The starting design is an antibody Fv directed at the VWFA domain of the UPF0353 protein MLBr01808 from Mycobacterium leprae.

Target sequence: VVMLVIDVSQSMRATDVEPNRMAAAQEAAKQFAGELTPGINLGLIAYAGTATVLVSPTTNRYATKNALDKLQFADRTATGEAIFTALQAIATVGAVIGGGEMPPPARIVLFSDGKETMPTNPDNPKGAYTAARTAKDQGVPISTISFGTVYGFVEINGQRQPVPVDDETMKKVAQLSGGNSYNAATLAELKAVYASL

Starting design: VH: EVQLVQSGAEVKKPGESLKISCKGSGYLSIIDWIGWVRQMPGKGLEWMGIILLVTSETRYSPSFQGQVTISADKSITTAYLQWSSLKASDTAMYYCAREGPSYTSPDPLLWGQGTLVTVSS VL: DIVMTQTPLSSPVTLGQPASISCRSSQSVTEIDGYKWLSWLQQRPGQPPRLLIYEASNRASGVPDRFSGSGAGTDFTLKISRVEAEDVGVYYCMQDLSVPDTFGGGTKVEIK

Modelled complex:
Amino acid sequence: VVMLVIDVSQSMRATDVEPNRMAAAQEAAKQFAGELTPGINLGLIAYAGTATVLVSPTTNRYATKNALDKLQFADRTATGEAIFTALQAIATVGAVIGGGEMPPPARIVLFSDGKETMPTNPDNPKGAYTAARTAKDQGVPISTISFGTVYGFVEINGQRQPVPVDDETMKKVAQLSGGNSYNAATLAELKAVYASL
Amino acid sequence: EVQLVQSGAEVKKPGESLKISCKGSGYLSIIDWIGWVRQMPGKGLEWMGIILLVTSETRYSPSFQGQVTISADKSITTAYLQWSSLKASDTAMYYCAREGPSYTSPDPLLWGQGTLVTVSS
Amino acid sequence: DIVMTQTPLSSPVTLGQPASISCRSSQSVTEIDGYKWLSWLQQRPGQPPRLLIYEASNRASGVPDRFSGSGAGTDFTLKISRVEAEDVGVYYCMQDLSVPDTFGGGTKVEIK
């Protein structure tokens, strides 16, 4: 089971990745879905202030690709909640498919620019580091793909708001969960990510 | 429907140990945080601490750190609150609560029915 | 610790009339992006607490629309538009932004 977890927060509007952070993440996620081994169940979660399971784990790649085309920006960034939601979805599928307490192998792939705003303390019970440690305990590594640069900006009410990528948070989430972290500055770098998954 | 079912009322003497339980039924996930709250007779609510069932990761209120032990058994979706040596001032109602969003429950906070603990000499 | 201060301590209300309860936190419980780590609880006599409002203004499942919450930053309000006999009890605000979670001192609502 692979769970795609995609940040749709407002900072993903930044155009420091062509054509913008979210469009790059959508395209990367669609490409990953197309290259994933056909028998593997793939699910999709979009998150901003809340996390929503858009596609429950399925072998139907068109369901995931269609949902990726319909993503919309929303406010806030609750990365910890998104990871917990993915773990809950994996546990639910494991009970149905695995037939008991031995869940099938699972992995999370997190597409984000890294900044968590709900909560801002990642060690809060609902924070990203707490969730990453929980993923490790459950044997579910998180591979992170960060989108953006330190110079990223968005415009809000005619004013430029800096939205630098937070590679440190992405690296830490991957490290704490036993996964790997990548920066997706170009499509070529994504090929290495697919090989390692 | 998710429910939190607590163990029954206890009558104890000072110096005795005690372990009370909070068991999830229905669709409670082991990836849920269970908190403990004290309410002394005629008083308000006091947050004691919280545990993640699946990992047993705990966070205590400073007021209760070292005074109680919060533990879990994820195989039966149960959290525990434990005293090694009860005091008369431990006489209170103790509630458990599921805290935080869950994809199996729309409400971020769900309460158990309470466990009355009476400690008297 | 974030201190939560409720007023009034007691709110005797004529049946069918409105009630208003204030909660003030010692520091903001609203995140920079506007998320509000503030809930309201109801405890009827002899019963466990019950969630009424979360994120300052969202009604929990099964809560009548006569209950509403508002506020931001450090100042929050719970309103009951038309108090009914079943609304008698103690109301608490609660923050879960920072460990330890903390509660207000409670406001007793009763029918006069």

All structures and binding effects are computed from predicted complexes, not measured. Numbering is sequential along each chain; binder residues are marked VH or VL, and unmarked residues belong to the target.

VH rests against the target's helices, with VH Ile31 on Phe84, Leu87 and Gln88, and CDR-H2 along Thr134, Asp137 and Gln138. VL covers the loops bearing Arg76 and Thr117 to Thr120, and both chains touch Pro125. Each variant is built from and compared with the incumbent, the best design so far.

## Variant 1

Mutating VH arginine 59 to serine is predicted to diminish binding sharply. The arginine hydrogen-bonds to the Asp123 backbone and lies against Pro125, although it is near the like-charged Arg133. The variant cannot be placed reliably on the target, possibly because serine is too short to reach that loop.

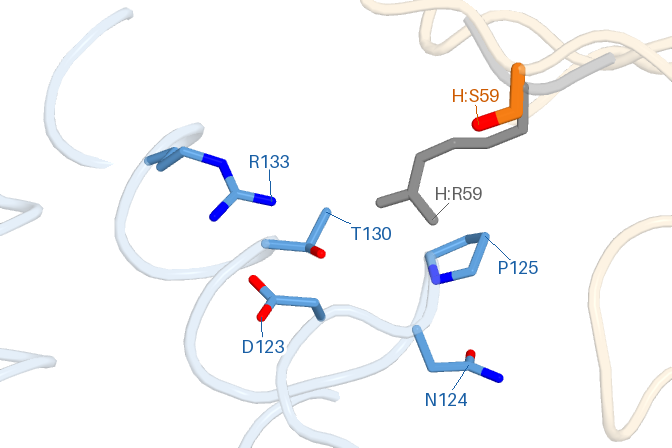
VH arginine 59 (old side chain, gray) to serine (new, orange), with target residues Asp123, Pro125 and Arg133 in blue. These views use one predicted model apiece and draw its polar contacts as dashes; the text goes by what most predictions agree on, which may be fewer bonds.

## Variant 2

VH tyrosine 103 to serine is predicted to boost binding, and this variant becomes the incumbent. The tyrosine's contacts with Gln88 and Ala89 give way to a hydrogen bond to Thr85, while VH Ile31 loses its Leu87 contact and its backbone bond to Gln88. These changes, mostly losses, do not readily explain the gain.

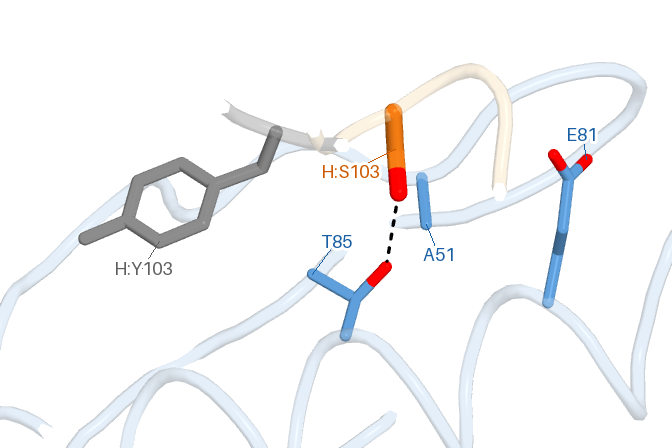
VH tyrosine 103 to serine, overlaid near Ala51, Glu81 and Thr85.

## Variant 3

Together, VH serine 29 to leucine, VH valine 54 to histidine, VH arginine 59 to tyrosine and VL glycine 34 to aspartate greatly diminish predicted binding. VH Tyr59 still meets Pro125 but lacks the arginine's hydrogen bonds to Asp123 and Thr130. VH Leu29 replaces a hydrogen bond to Gln88 with packing, and VH His54 only grazes the helix. New contacts, including a VL Asp34 backbone bond to Arg76, apparently fail to compensate, though no single mutation can be blamed.

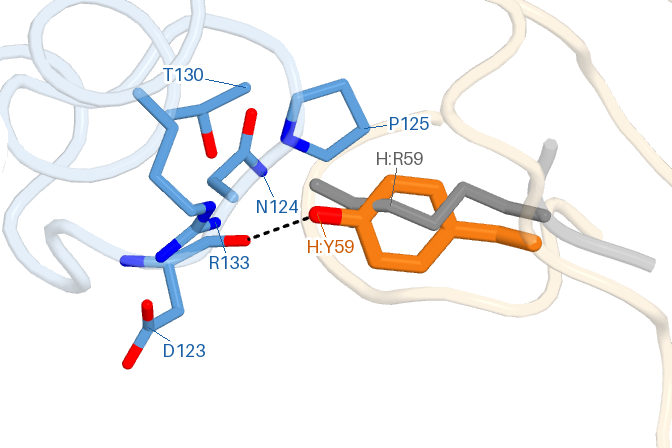
VH arginine 59 to tyrosine, beside Asp123, Pro125, Thr130 and Arg133.

## Variant 4

Changing VH isoleucine 31 to phenylalanine boosts predicted binding and is carried forward. In the incumbent, isoleucine reaches Phe84 and Gln88; phenylalanine keeps both and adds Leu87, Ala91, Thr134 and Gln138. The larger ring probably fills a partly hydrophobic patch between the helices more completely.

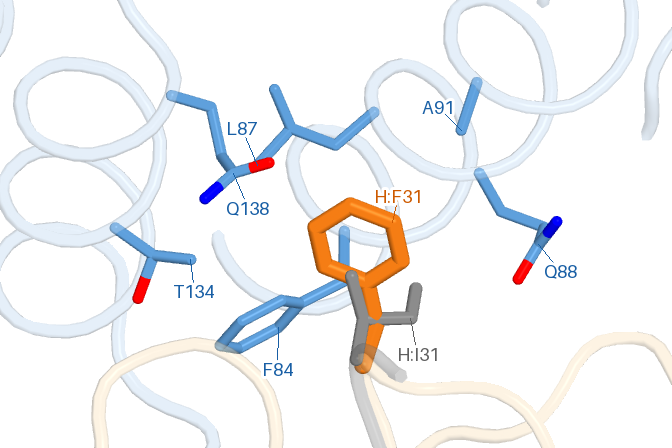
VH isoleucine 31 to phenylalanine, among Phe84, Leu87, Gln88, Ala91, Thr134 and Gln138.

## Variant 5

VH valine 54 to glutamine is predicted to diminish binding markedly. Glutamine retains valine's contact with Gln138 and adds a hydrogen bond to it, but VH Phe31 loses Ala91 and VH Thr55 loses Thr134. The longer side chain may disturb neighboring packing that is worth more than the new bond.

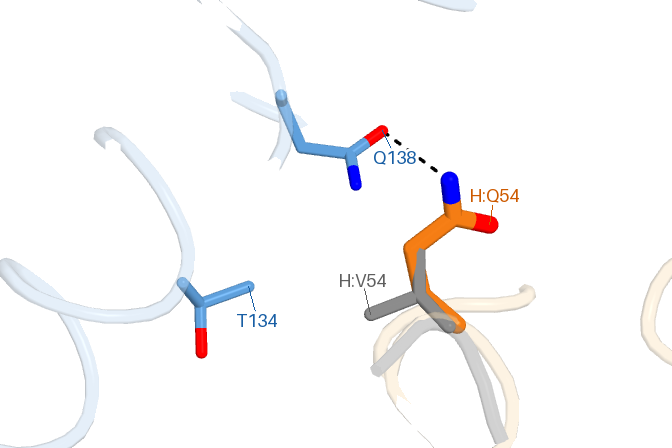
VH valine 54 to glutamine, with Thr134 and Gln138.

## Variant 6

With VL aspartate 33 to isoleucine, predicted binding diminishes. Aspartate sits against Arg76 and hydrogen-bonds to Thr117, whereas isoleucine merely brushes Arg76. A hydrocarbon side chain cannot accept that bond and is probably a poorer neighbor for the positively charged arginine.

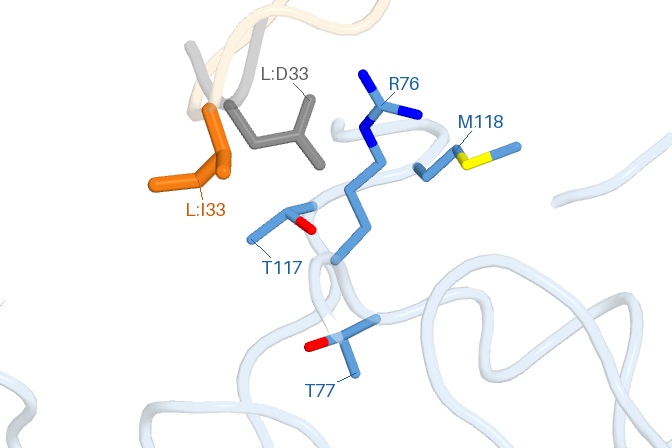
VL aspartate 33 to isoleucine, near Arg76 and Thr117.

## Variant 7

Mutating VL glutamate 31 to histidine is expected to diminish binding greatly. Glutamate hydrogen-bonds to both the backbone and the side chain of Thr120. Histidine still touches Thr120 but bonds to the Thr117 backbone instead, and VL Asp33 loses its packing against Thr117. The carboxylate's hold on Thr120 appears hard to replace.

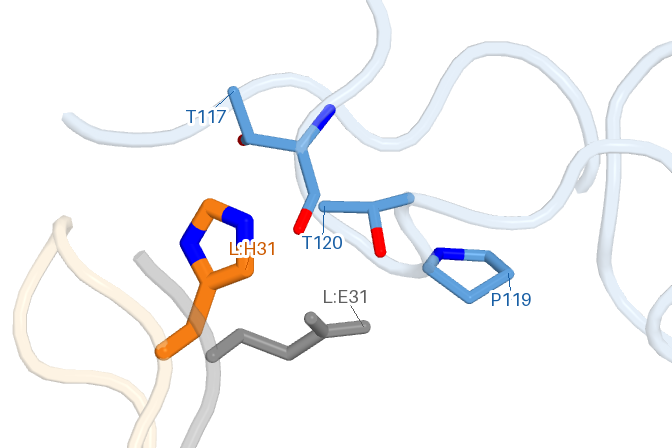
VL glutamate 31 to histidine, alongside Thr117, Pro119 and Thr120.

## Variant 8

VH glutamate 57 to tryptophan severely diminishes modelled binding. The incumbent's glutamate forms a salt bridge with Arg133, and the variant yields no dependable binding geometry. The lost charge, the bulk of the indole, or both could be responsible.

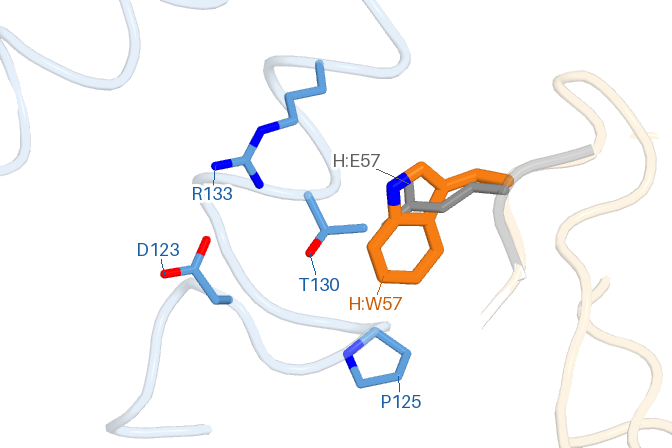
VH glutamate 57 to tryptophan, with Pro125, Thr130 and Arg133.

## Variant 9

Combining VH phenylalanine 31 to glycine, VH leucine 52 to valine, VH valine 54 to lysine and VL glycine 34 to glutamate is predicted to diminish binding steeply. In the incumbent, the three VH residues cover the helical surface around Phe84, Thr134 and Gln138, while VL Gly34 hardly meets Arg76. The variant's placement is too uncertain to assign contacts. Lost hydrophobic packing is a plausible cause, but the mutations' effects cannot be separated.

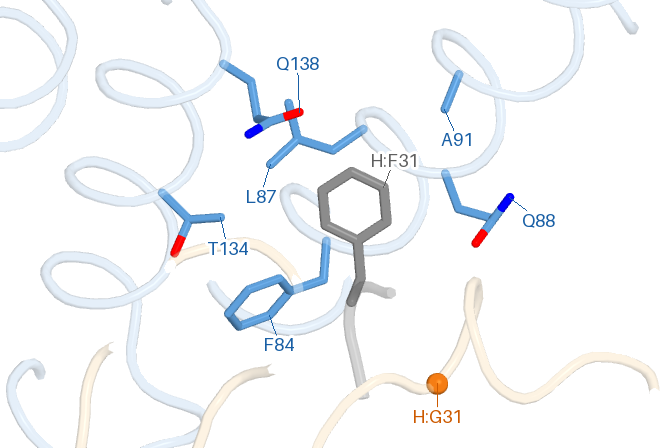
VH phenylalanine 31 to glycine, overlaid near Phe84, Leu87, Gln88 and Thr134.

## Variant 10

On its own, VH valine 54 to histidine strongly diminishes predicted binding. Like glutamine, histidine keeps the Gln138 contact and adds a hydrogen bond, while VH Phe31 again parts from Ala91. The repeated pattern suggests that a compact nonpolar residue fits here better than a larger polar one.

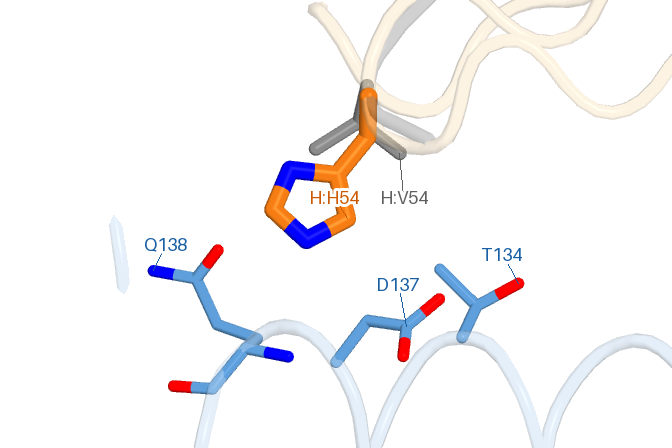
VH valine 54 to histidine, beside Thr134, Asp137 and Gln138.

## Variant 11

VH proline 101 to serine leaves predicted binding essentially unchanged, so the incumbent stays. Proline rests on Phe84 and Lys126, whereas serine makes only glancing contact with Glu81. The proline ring therefore seems dispensable in this setting.

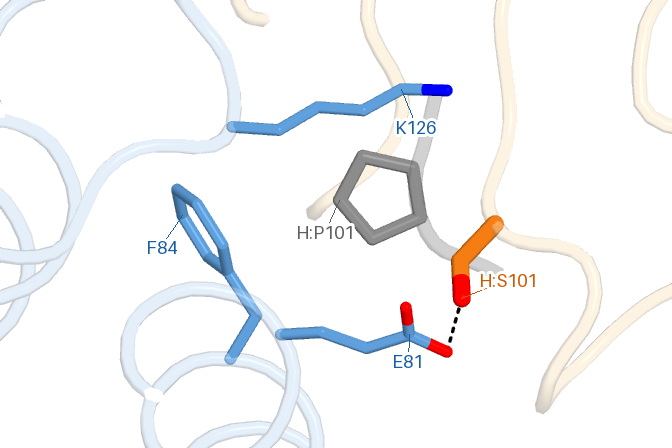
VH proline 101 to serine, with Glu81, Phe84 and Lys126.

## Variant 12

Changing VL tyrosine 35 to isoleucine is predicted to diminish binding. Both residues touch Arg76 and Met118, so the contact partners do not explain the difference. A flat aromatic ring may suit guanidinium and thioether groups better than a branched chain does.

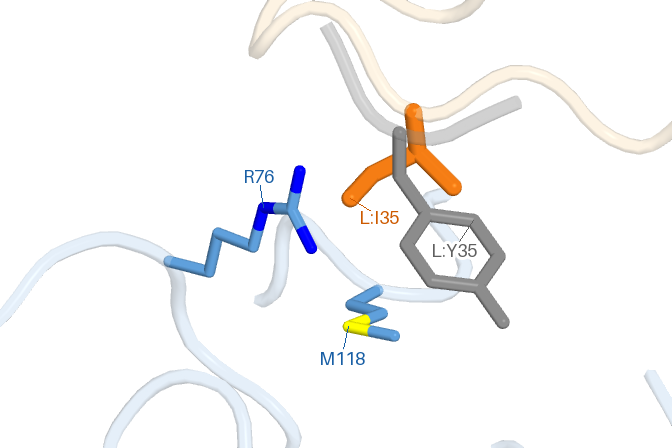
VL tyrosine 35 to isoleucine, next to Arg76 and Met118.

## Variant 13

With VH leucine 52 to asparagine, computed binding diminishes sharply. Leucine lies against Phe84 and Thr134; asparagine scarcely reaches either, and VH Phe31 also loses Phe84. CDR-H3 gains contacts with Glu81, but these apparently cannot offset putting a polar amide into a hydrophobic cluster.

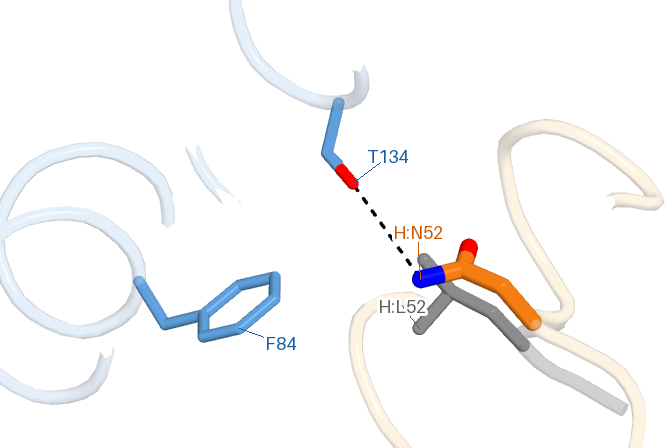
VH leucine 52 to asparagine, near Phe84 and Thr134.

## Variant 14

VH phenylalanine 31 to glutamine, VH tryptophan 33 to methionine, VL isoleucine 32 to threonine and VL tryptophan 37 to valine are jointly predicted to diminish binding greatly. In the incumbent, VH Phe31 spans the helices, VH Trp33 touches Pro125 and bonds to its backbone, and VL Trp37 covers Met118 and Pro119. VL Ile32 has no consistent contact. No trustworthy complex emerges for the variant, perhaps because three aromatic side chains disappear at once.

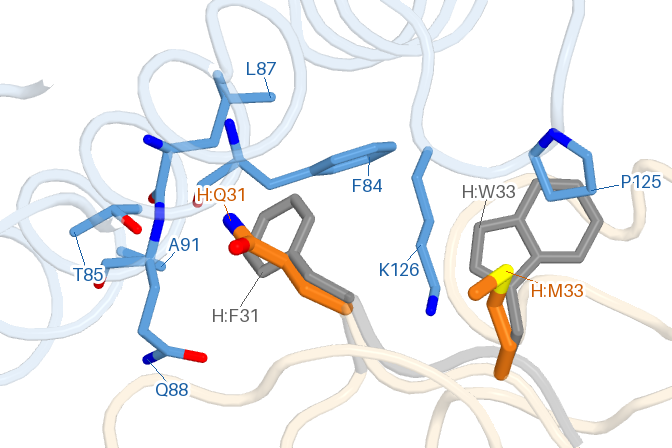
VH phenylalanine 31 to glutamine and VH tryptophan 33 to methionine, overlaid near Phe84, Gln88 and Pro125.

## Variant 15

Made together, VH glycine 100 to serine, VH proline 101 to isoleucine, VH serine 103 to phenylalanine and VH threonine 104 to serine are predicted to boost binding, and all are kept. VH positions 103 and 104 have no stable target contact in the previous incumbent. Now VH Phe103 nestles against Ala78, Glu81, Met118 and Lys126, with a backbone bond to Glu81, and VH Ser104 hydrogen-bonds to Thr50.

VH Ser100 turns a marginal contact with Lys126 into a backbone hydrogen bond, while VH Ile101 keeps the proline's partners. Elsewhere, VH Ser102 bonds to Glu81 and the VL Asp33 backbone to Arg76, although VH Phe31 loses Gln138 and VL Trp37 loses Met118. Broader engagement of CDR-H3 probably underlies the gain, which cannot be credited to any one mutation.

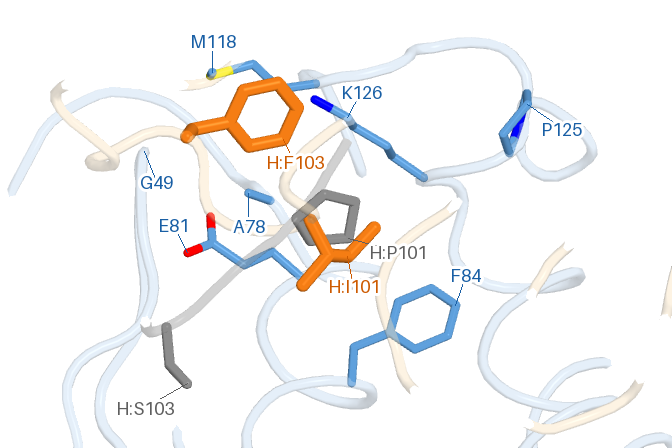
VH serine 103 to phenylalanine and VH proline 101 to isoleucine, overlaid among Ala78, Glu81, Phe84, Met118 and Lys126.

## The final design and the target's preferences

Variant 15 is the best design overall, with a confidently modelled interface and far better predicted binding than the start. It differs from the start at VH Phe31, VH Ser100, VH Ile101, VH Phe103 and VH Ser104.

Final design: VH: EVQLVQSGAEVKKPGESLKISCKGSGYLSIFDWIGWVRQMPGKGLEWMGIILLVTSETRYSPSFQGQVTISADKSITTAYLQWSSLKASDTAMYYCARESISFSSPDPLLWGQGTLVTVSS VL: DIVMTQTPLSSPVTLGQPASISCRSSQSVTEIDGYKWLSWLQQRPGQPPRLLIYEASNRASGVPDRFSGSGAGTDFTLKISRVEAEDVGVYYCMQDLSVPDTFGGGTKVEIK

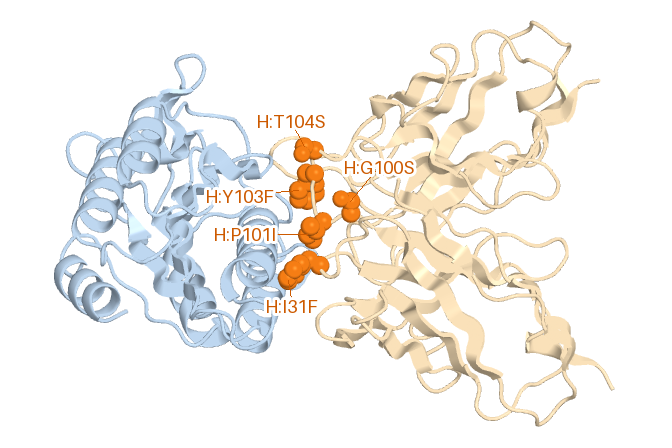
The final complex, with the target pale blue, the binder pale orange and side chains that differ from the start as orange spheres.

On the helices, the predictions favor fitted hydrophobic packing: phenylalanine at VH 31, leucine at VH 52 and a compact valine at VH 54. Around this patch they favor matched polar partners, namely VH Glu57 for Arg133, VH Arg59 for Asp123 and Thr130, VL Glu31 for Thr120, and VL Asp33 for Thr117 and Arg76.

Against the loops, tyrosine is preferred to isoleucine at VL 35. The tryptophans at VH 33 and VL 37 also look worth keeping, as does a CDR-H3 that pairs VH Phe103 with small hydrogen-bonding neighbors, though these are tested only in groups. The predictions disfavor shrinking the hydrophobic cluster or making it polar, replacing the charged hydrogen-bonding residues, and enlarging VH 54 for a hydrogen bond at the expense of nearby packing.